An aspartate stands out on one strand of the target, a negative charge in a site it shares with valines and phenylalanines. The target is the S1 motif domain of small ribosomal subunit protein bS1 from Rhodopseudomonas palustris, and the binder is a nanobody.

Target sequence: NEKVFGVIFNQVKGGFTVDLDGAVAFLPRSQVDIRPIRDVAPLMNNSQPFQILKMDRRRGNIVVSRR

Starting nanobody: QVQLQESGGGLVQAGGSLRLSCAASGNVLKRYMMGWYRQAPGKERELVASILVSDVGKYADSVKGRFTISRDNAKNTVYLQMNSLKPEDTAVYYCAALHYGYSEELGRLVPENIYWGQGTQVTVSS

Folding the sequences together gives this model.
């Protein structure tokens, strides 16, 4: 599907949490960029486009990529 | 260290309004899902409204159209504006901050911790 906008708001084990217009999604660390990112602070709290990799509305399980 | 303090509760007649405030410590508003929960006597605590960094509020069906959650990052404060109050809204209202973690076993985000305020009583008389 097309990209959706979201805001990375917290770092958690294995990646980050993303606010997709009120819904919480998981951004795996490998999906932040095609290259490893050392400093994630500039990425936090800014609206950015993401691609949805997985969506399970029943369980509220959304996984996104920023690659 | 998450610290949350509610205020603004009280006694109000049905049809009236109250605004609850939740003062939060540090960067809590920027890093957590914030929510208002309530617990009436003999019932389980239930989510009333939640808000994320996008400022999009989500609401329980029972309060939709009557309650509005908002936040003010400069004051580190979350609000719950309660309009058209009904006796069934009588409860202790709690501010909460939810910390999510990724569960590899379940393959999804799960709430790992919920940090609670002390609660503020709202009583709606008929």
């Amino acid at each position: 599907n097309e990209k959706v906008f979201g805001v990375i708001f917290n770092q958690v084990k294995g990646g980050f949490t993303v606010d997709l217009d009120g819904a919480v999604a998981f951004l795996p660390r490998s999906q932040v960029d095609i290259r490893p990112i050392r400093d994630v602070a500039p990425l936090m709290n800014n609206s950015q486009p993401f691609q949805i990799l997985k969506m399970d509305r029943r369980r509220g399980n959304i996984v996104v990529s920023r690659r | 260290q998450v610290q949350l303090q509610e205020s603004g509760g009280g006694l109000v007649q049905a049809g009236g309004s109250l605004r609850l405030s939740c003062a939060a410590s540090g960067n809590v508003l920027k890093r957590y899902m914030m929510g208002w929960y309530r617990q009436a006597p003999g019932k389980e605590r239930e989510l009333v409204a939640s808000i994320l960094v996008s400022d999009v509020g989500k609401y329980a069906d029972s309060v939709k159209g009557r309650f509005t959650i908002s936040r003010d990052n400069a004051k580190n404060t979350v609000y719950l504006q309660m309009n058209s109050l009904k006796p069934e809204d009588t409860a202790v209202y709690y501010c909460a901050a939810l910390h999510y973690g990724y569960s590899e076993e379940l393959g999804r985000l799960v709430p790992e911790n919920i940090y609670w305020g002390q609660g503020t009583q709202v009583t709606v008389s008929s």

Nothing here is measured in a lab: the structures are predicted, and each effect is judged by a computed score for the interface. Residues are numbered sequentially along each chain, not by an antibody scheme. Every change is made in the nanobody, and each mutant is compared with the template, the best design so far.

## Mutant 1

Problem: What do R31G in CDR1 and R108A in CDR3 do together?

Solution: The score is about level, so the template stays. Gly31 keeps the backbone hydrogen bond to target Asn10, and Ala108 still packs against target Asn61. Nanobody His99 gains a bond to Asn10, while nanobody Val56 loses touch with target Gly22. Neither arginine side chain seems essential in this template.

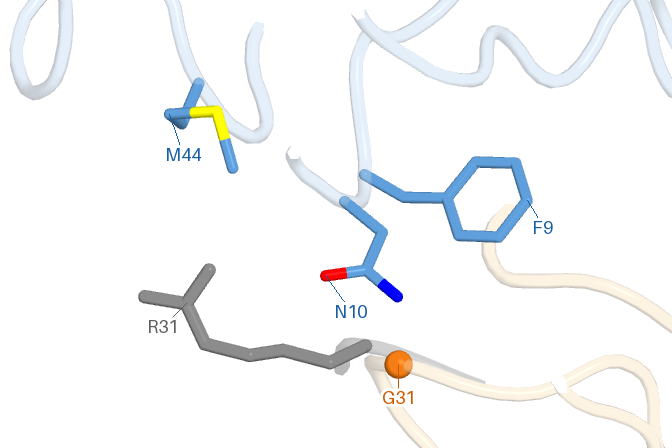
R31G near target Phe9, Asn10 and Met44, with the old side chain gray, the new one orange and target residues blue. These views use one predicted model apiece and draw its polar contacts as dashes; some don't hold up in repeat predictions, and the text doesn't count them.

## Mutant 2

Problem: How does L52S in CDR2 fare?

Solution: It is expected to help and becomes the template. Leu52 lies against target Phe9, Asp19, Gly22 and Val24, whereas Ser52 hydrogen-bonds to Asp19. A small hydroxyl probably suits that carboxylate better than a hydrocarbon does. Nanobody Lys58 leaves Gly22, but CDR1 gains contacts: Lys30 and Arg31 both bond to target Asn45, and Arg31 rests on target Met44.

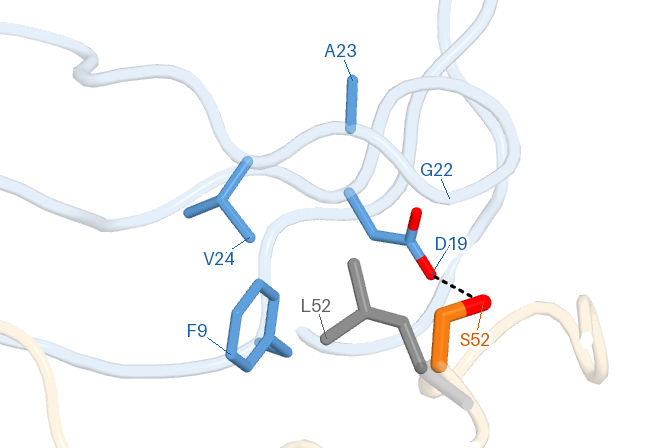
L52S with target Phe9, Asp19, Gly22 and Val24.

## Mutant 3

Problem: What follows from V53Y in CDR2?

Solution: This mutant is far inferior by the score. Val53 packs against target Phe9 and Asp19 and bonds to Asp19 through its backbone. With tyrosine, the model cannot place the nanobody reliably, perhaps because the ring is too large for this spot.

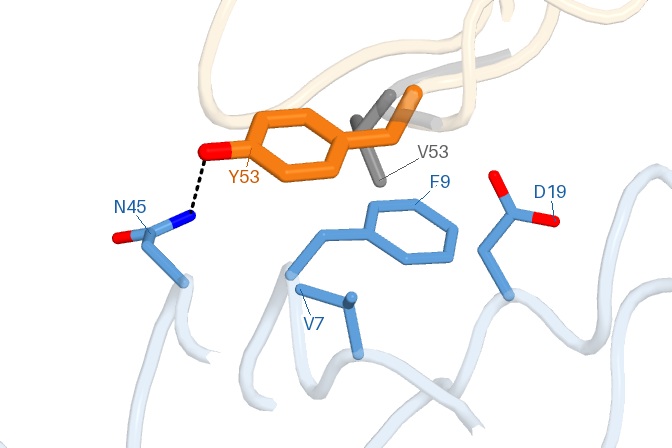
V53Y with target Val7, Phe9 and Asp19.

## Mutant 4

Problem: What is the effect of pairing Y100G with G107F in CDR3?

Solution: The pair is expected to hurt badly. In the template, Tyr100 grazes target Val12 and Thr17, and the Gly107 backbone bonds to target Asn61. The mutant yields no dependable complex. Removing one ring or adding the other could disturb the loop, and the two effects cannot be separated.

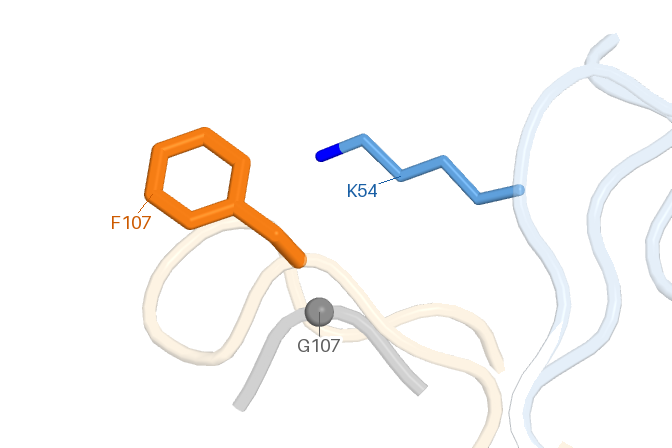
G107F beside target Lys54.

## Mutant 5

Problem: How does Y102W in CDR3 compare?

Solution: It makes little difference, and Tyr102 stays. Tryptophan keeps tyrosine's contact with target Phe26 and also reaches target Val63. Either aromatic ring seems adequate, and the extra contact brings no evident gain.

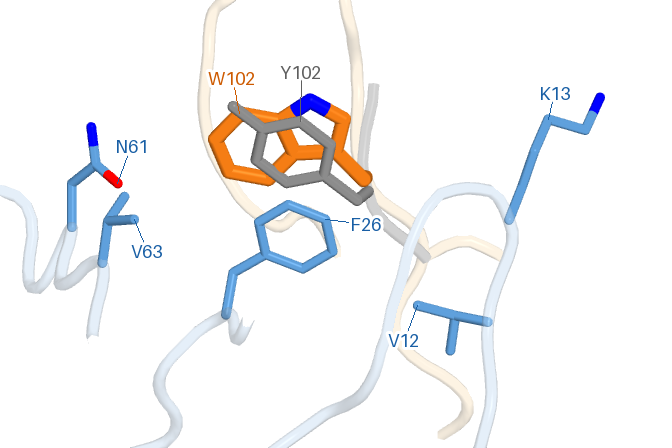
Y102W with target Phe26, Asn61 and Val63.

## Mutant 6

Problem: What happens with S52N in CDR2?

Solution: The mutant is greatly inferior by the score. Ser52 bonds to target Asp19, and although asparagine can also donate hydrogen bonds, it gives no trustworthy placement. Size alone is an unlikely cause, since leucine is accommodated in the starting design. The amide may have the wrong geometry.

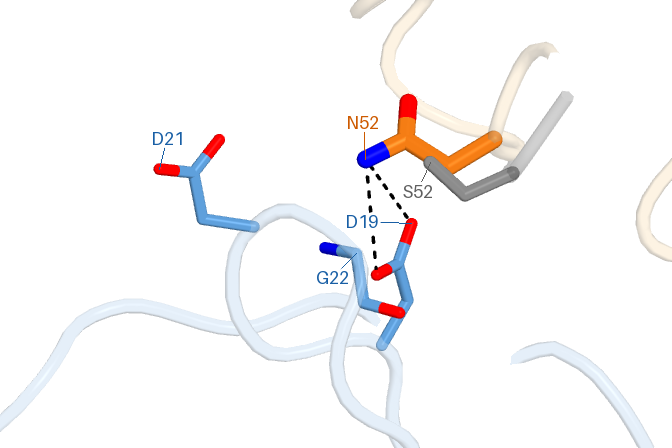
S52N with target Asp19, Asp21 and Gly22.

## Mutant 7

Problem: What does V53A do in CDR2?

Solution: It is expected to hurt. Alanine retains both the packing on target Phe9 and Asp19 and the backbone bond, so the contacts alone do not explain the drop. Valine may fill a space that alanine leaves partly empty and tyrosine overfills.

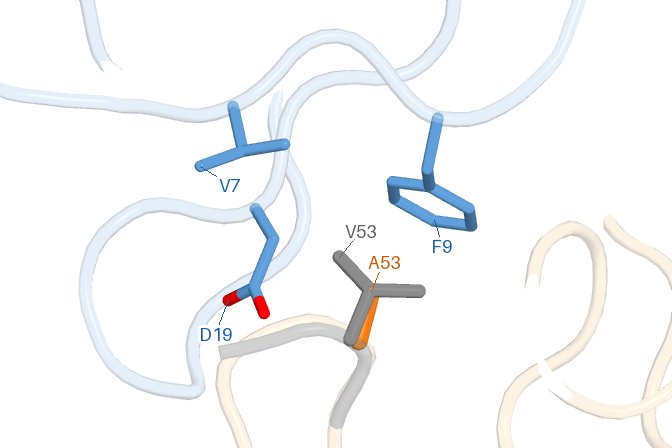
V53A with target Val7, Phe9 and Asp19.

## Mutant 8

Problem: How does Y32R in CDR1 turn out?

Solution: By the score, it is far inferior. Tyr32 only brushes target Phe9 and Asn10, yet arginine leaves the binding arrangement uncertain. Such light contact explains little, though the ring may support the shape of CDR1.

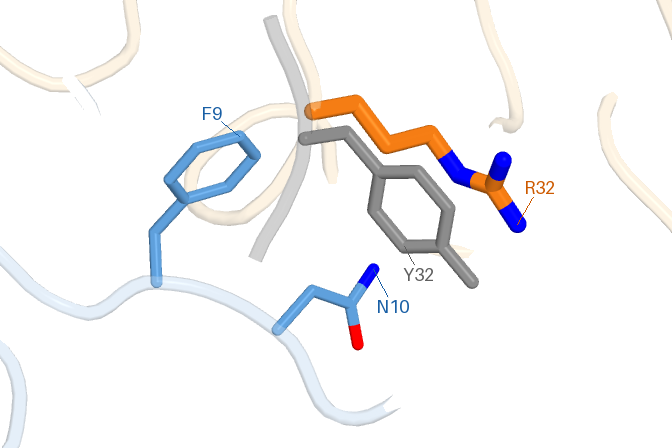
Y32R with target Phe9 and Asn10.

## Mutant 9

Problem: What comes of combining S52Y and S54A in CDR2?

Solution: Together they are expected to hurt severely. Both serines hydrogen-bond to target Asp19 in the template, and the mutant has no reliable predicted fit. Losing two well-placed hydroxyls is a plausible cause, as is tyrosine's bulk, but neither change is isolated.

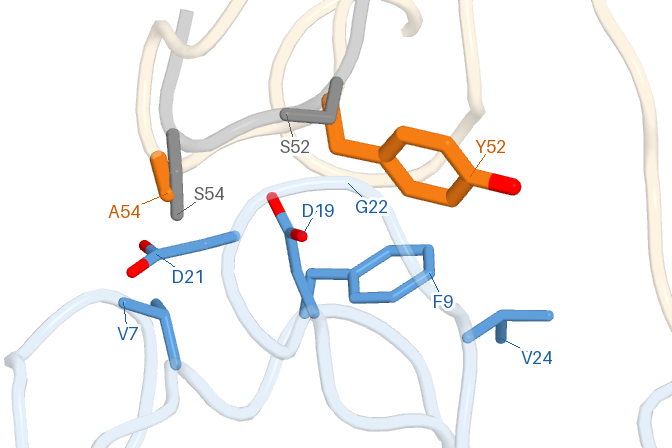
S52Y and S54A with target Phe9, Asp19, Gly22 and Val24.

## Mutant 10

Problem: What is the result of K30H in CDR1?

Solution: The mutant is inferior by the score. His30 preserves the backbone bond to target Asn45 but lacks lysine's packing against it. Next door, nanobody Arg31 loses its own bond to Asn45 and its packing on target Asn10 and Met44. The flexible lysine may help position its neighbour.

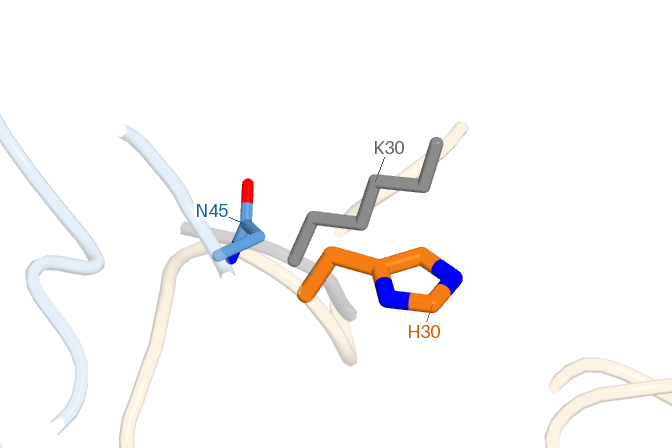
K30H beside target Asn45.

## Mutant 11

Problem: How do M33V in CDR1 and S54T in CDR2 fare together?

Solution: They are superior by the score, and both enter the template. Val33 touches target Phe9 and Val24 more lightly than methionine does. Thr54 keeps serine's backbone and side-chain bonds to target Asp19 and adds packing on Val7 and Asp19, while nanobody Lys58 gains a bond to the backbone of target Gly22. Threonine's extra methyl may contribute, but the credit belongs to the pair.

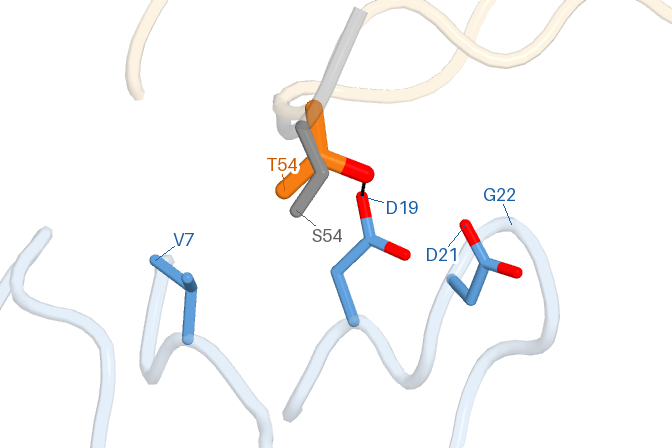
S54T with target Val7, Asp19, Asp21 and Gly22.

## Mutant 12

Problem: What does R31Q do in CDR1?

Solution: This change is expected to hurt. Gln31 keeps only the backbone bond to target Asn10, giving up arginine's packing on Asn10 and Met44 and its bond to Asn45. Those contacts are absent from the starting design, which may be why glycine is tolerated there.

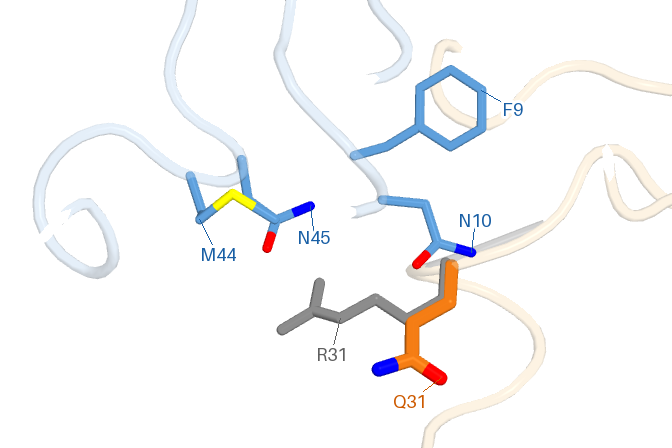
R31Q with target Asn10, Met44 and Asn45.

## Mutant 13

Problem: How does R31F compare with the template?

Solution: It is inferior by the score. Phe31 keeps the backbone bond to target Asn10 and lies against Met44, but it neither packs on Asn10 nor bonds to Asn45. This patch now seems to favor arginine's combination of a long stem and a polar tip.

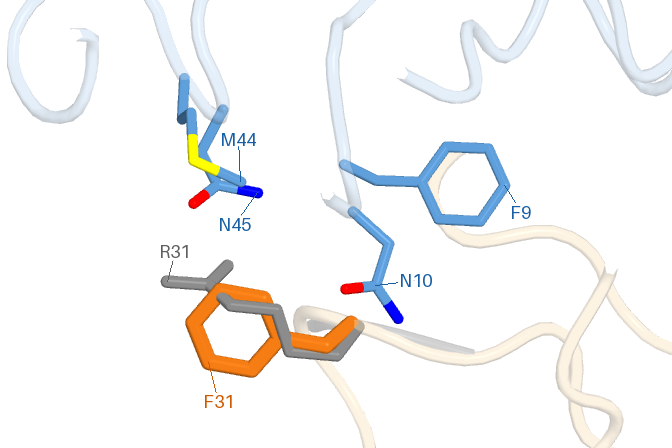
R31F with target Asn10, Met44 and Asn45.

## Mutant 14

Problem: What is the effect of P111I in CDR3?

Solution: It is expected to help, and Ile111 joins the template. Neither residue makes lasting contact with the target, so contacts do not account for the gain. Replacing the rigid proline might let CDR3 settle differently.

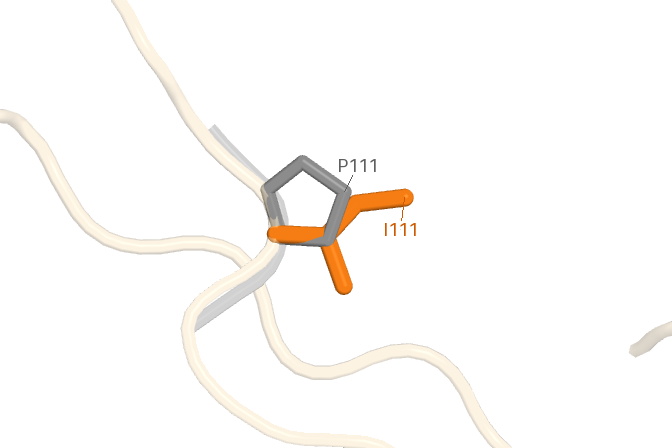
P111I, with no target residue close enough to draw.

## Mutant 15

Problem: What happens when R31Y in CDR1 accompanies Y100V in CDR3?

Solution: The mutant is far inferior by the score. Tyr31 retains the backbone bond and packing at target Asn10 but loses Met44 and Asn45. Where Tyr100 packs on target Val24, Val100 only skims Val12, Thr17 and Val24. Nanobody Lys30 also loses its backbone bond to Asn45, and nanobody Leu109 leaves Thr17. Both loops give up contacts, so either change could be responsible.

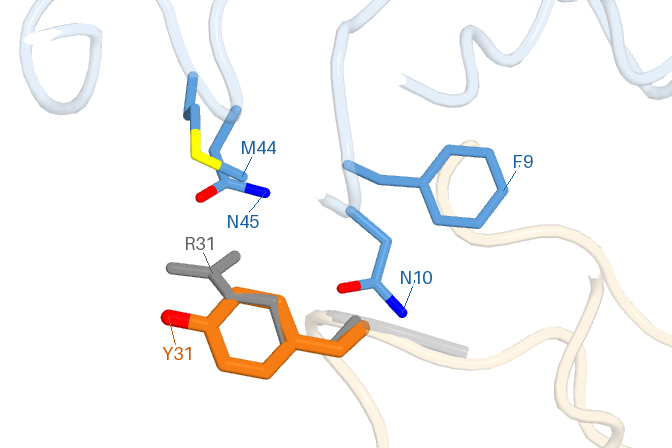
R31Y with target Asn10, Met44 and Asn45.

## Mutant 16

Problem: What follows from L109Y in CDR3?

Solution: It is expected to hurt a great deal. Leu109 nestles against target Thr17, Val24, Ala25 and Phe26. Tyrosine keeps only Phe26, and nanobody Tyr102 loses its own contact with that ring. A compact, branched side chain probably fits this largely nonpolar patch better than a long, flat one.

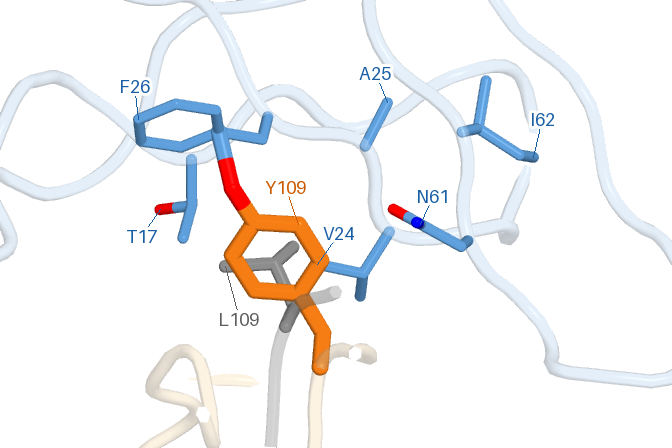
L109Y with target Thr17, Val24, Ala25 and Phe26.

## The final template

The best design carries M33V, L52S, S54T and P111I. It is far superior to the start by the score, and its interface is predicted with moderate confidence.

Final nanobody: QVQLQESGGGLVQAGGSLRLSCAASGNVLKRYVMGWYRQAPGKERELVASISVTDVGKYADSVKGRFTISRDNAKNTVYLQMNSLKPEDTAVYYCAALHYGYSEELGRLVIENIYWGQGTQVTVSS

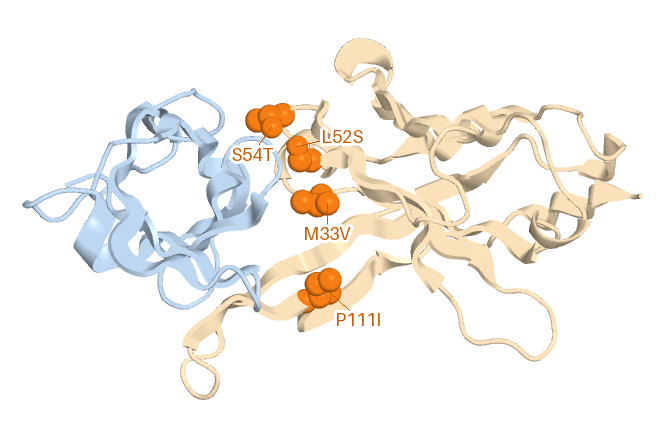
The final complex, with the target pale blue, the nanobody pale orange and side chains that differ from the start as orange spheres.

## What the target wants

Around target Asp19, the predictions favor small hydroxyl side chains, Ser52 and Thr54, with Val53 between them against target Phe9. Thr54 is supported only together with Val33. They disfavor asparagine at nanobody position 52, and both alanine and tyrosine at 53.

At target Asn10, Met44 and Asn45, they favor the long side chains of nanobody Lys30 and Arg31, over histidine at 30 and glutamine or phenylalanine at 31. Neighbouring Tyr32 is best kept rather than changed to arginine.

Along target Thr17 and Val24 to Phe26, they favor nanobody Leu109 strongly over tyrosine, and accept tyrosine or tryptophan at 102. Keeping Tyr100 and Gly107 is the cautious choice, although each is changed only as part of a pair. Away from the contact surface, the predictions prefer isoleucine to proline at nanobody position 111.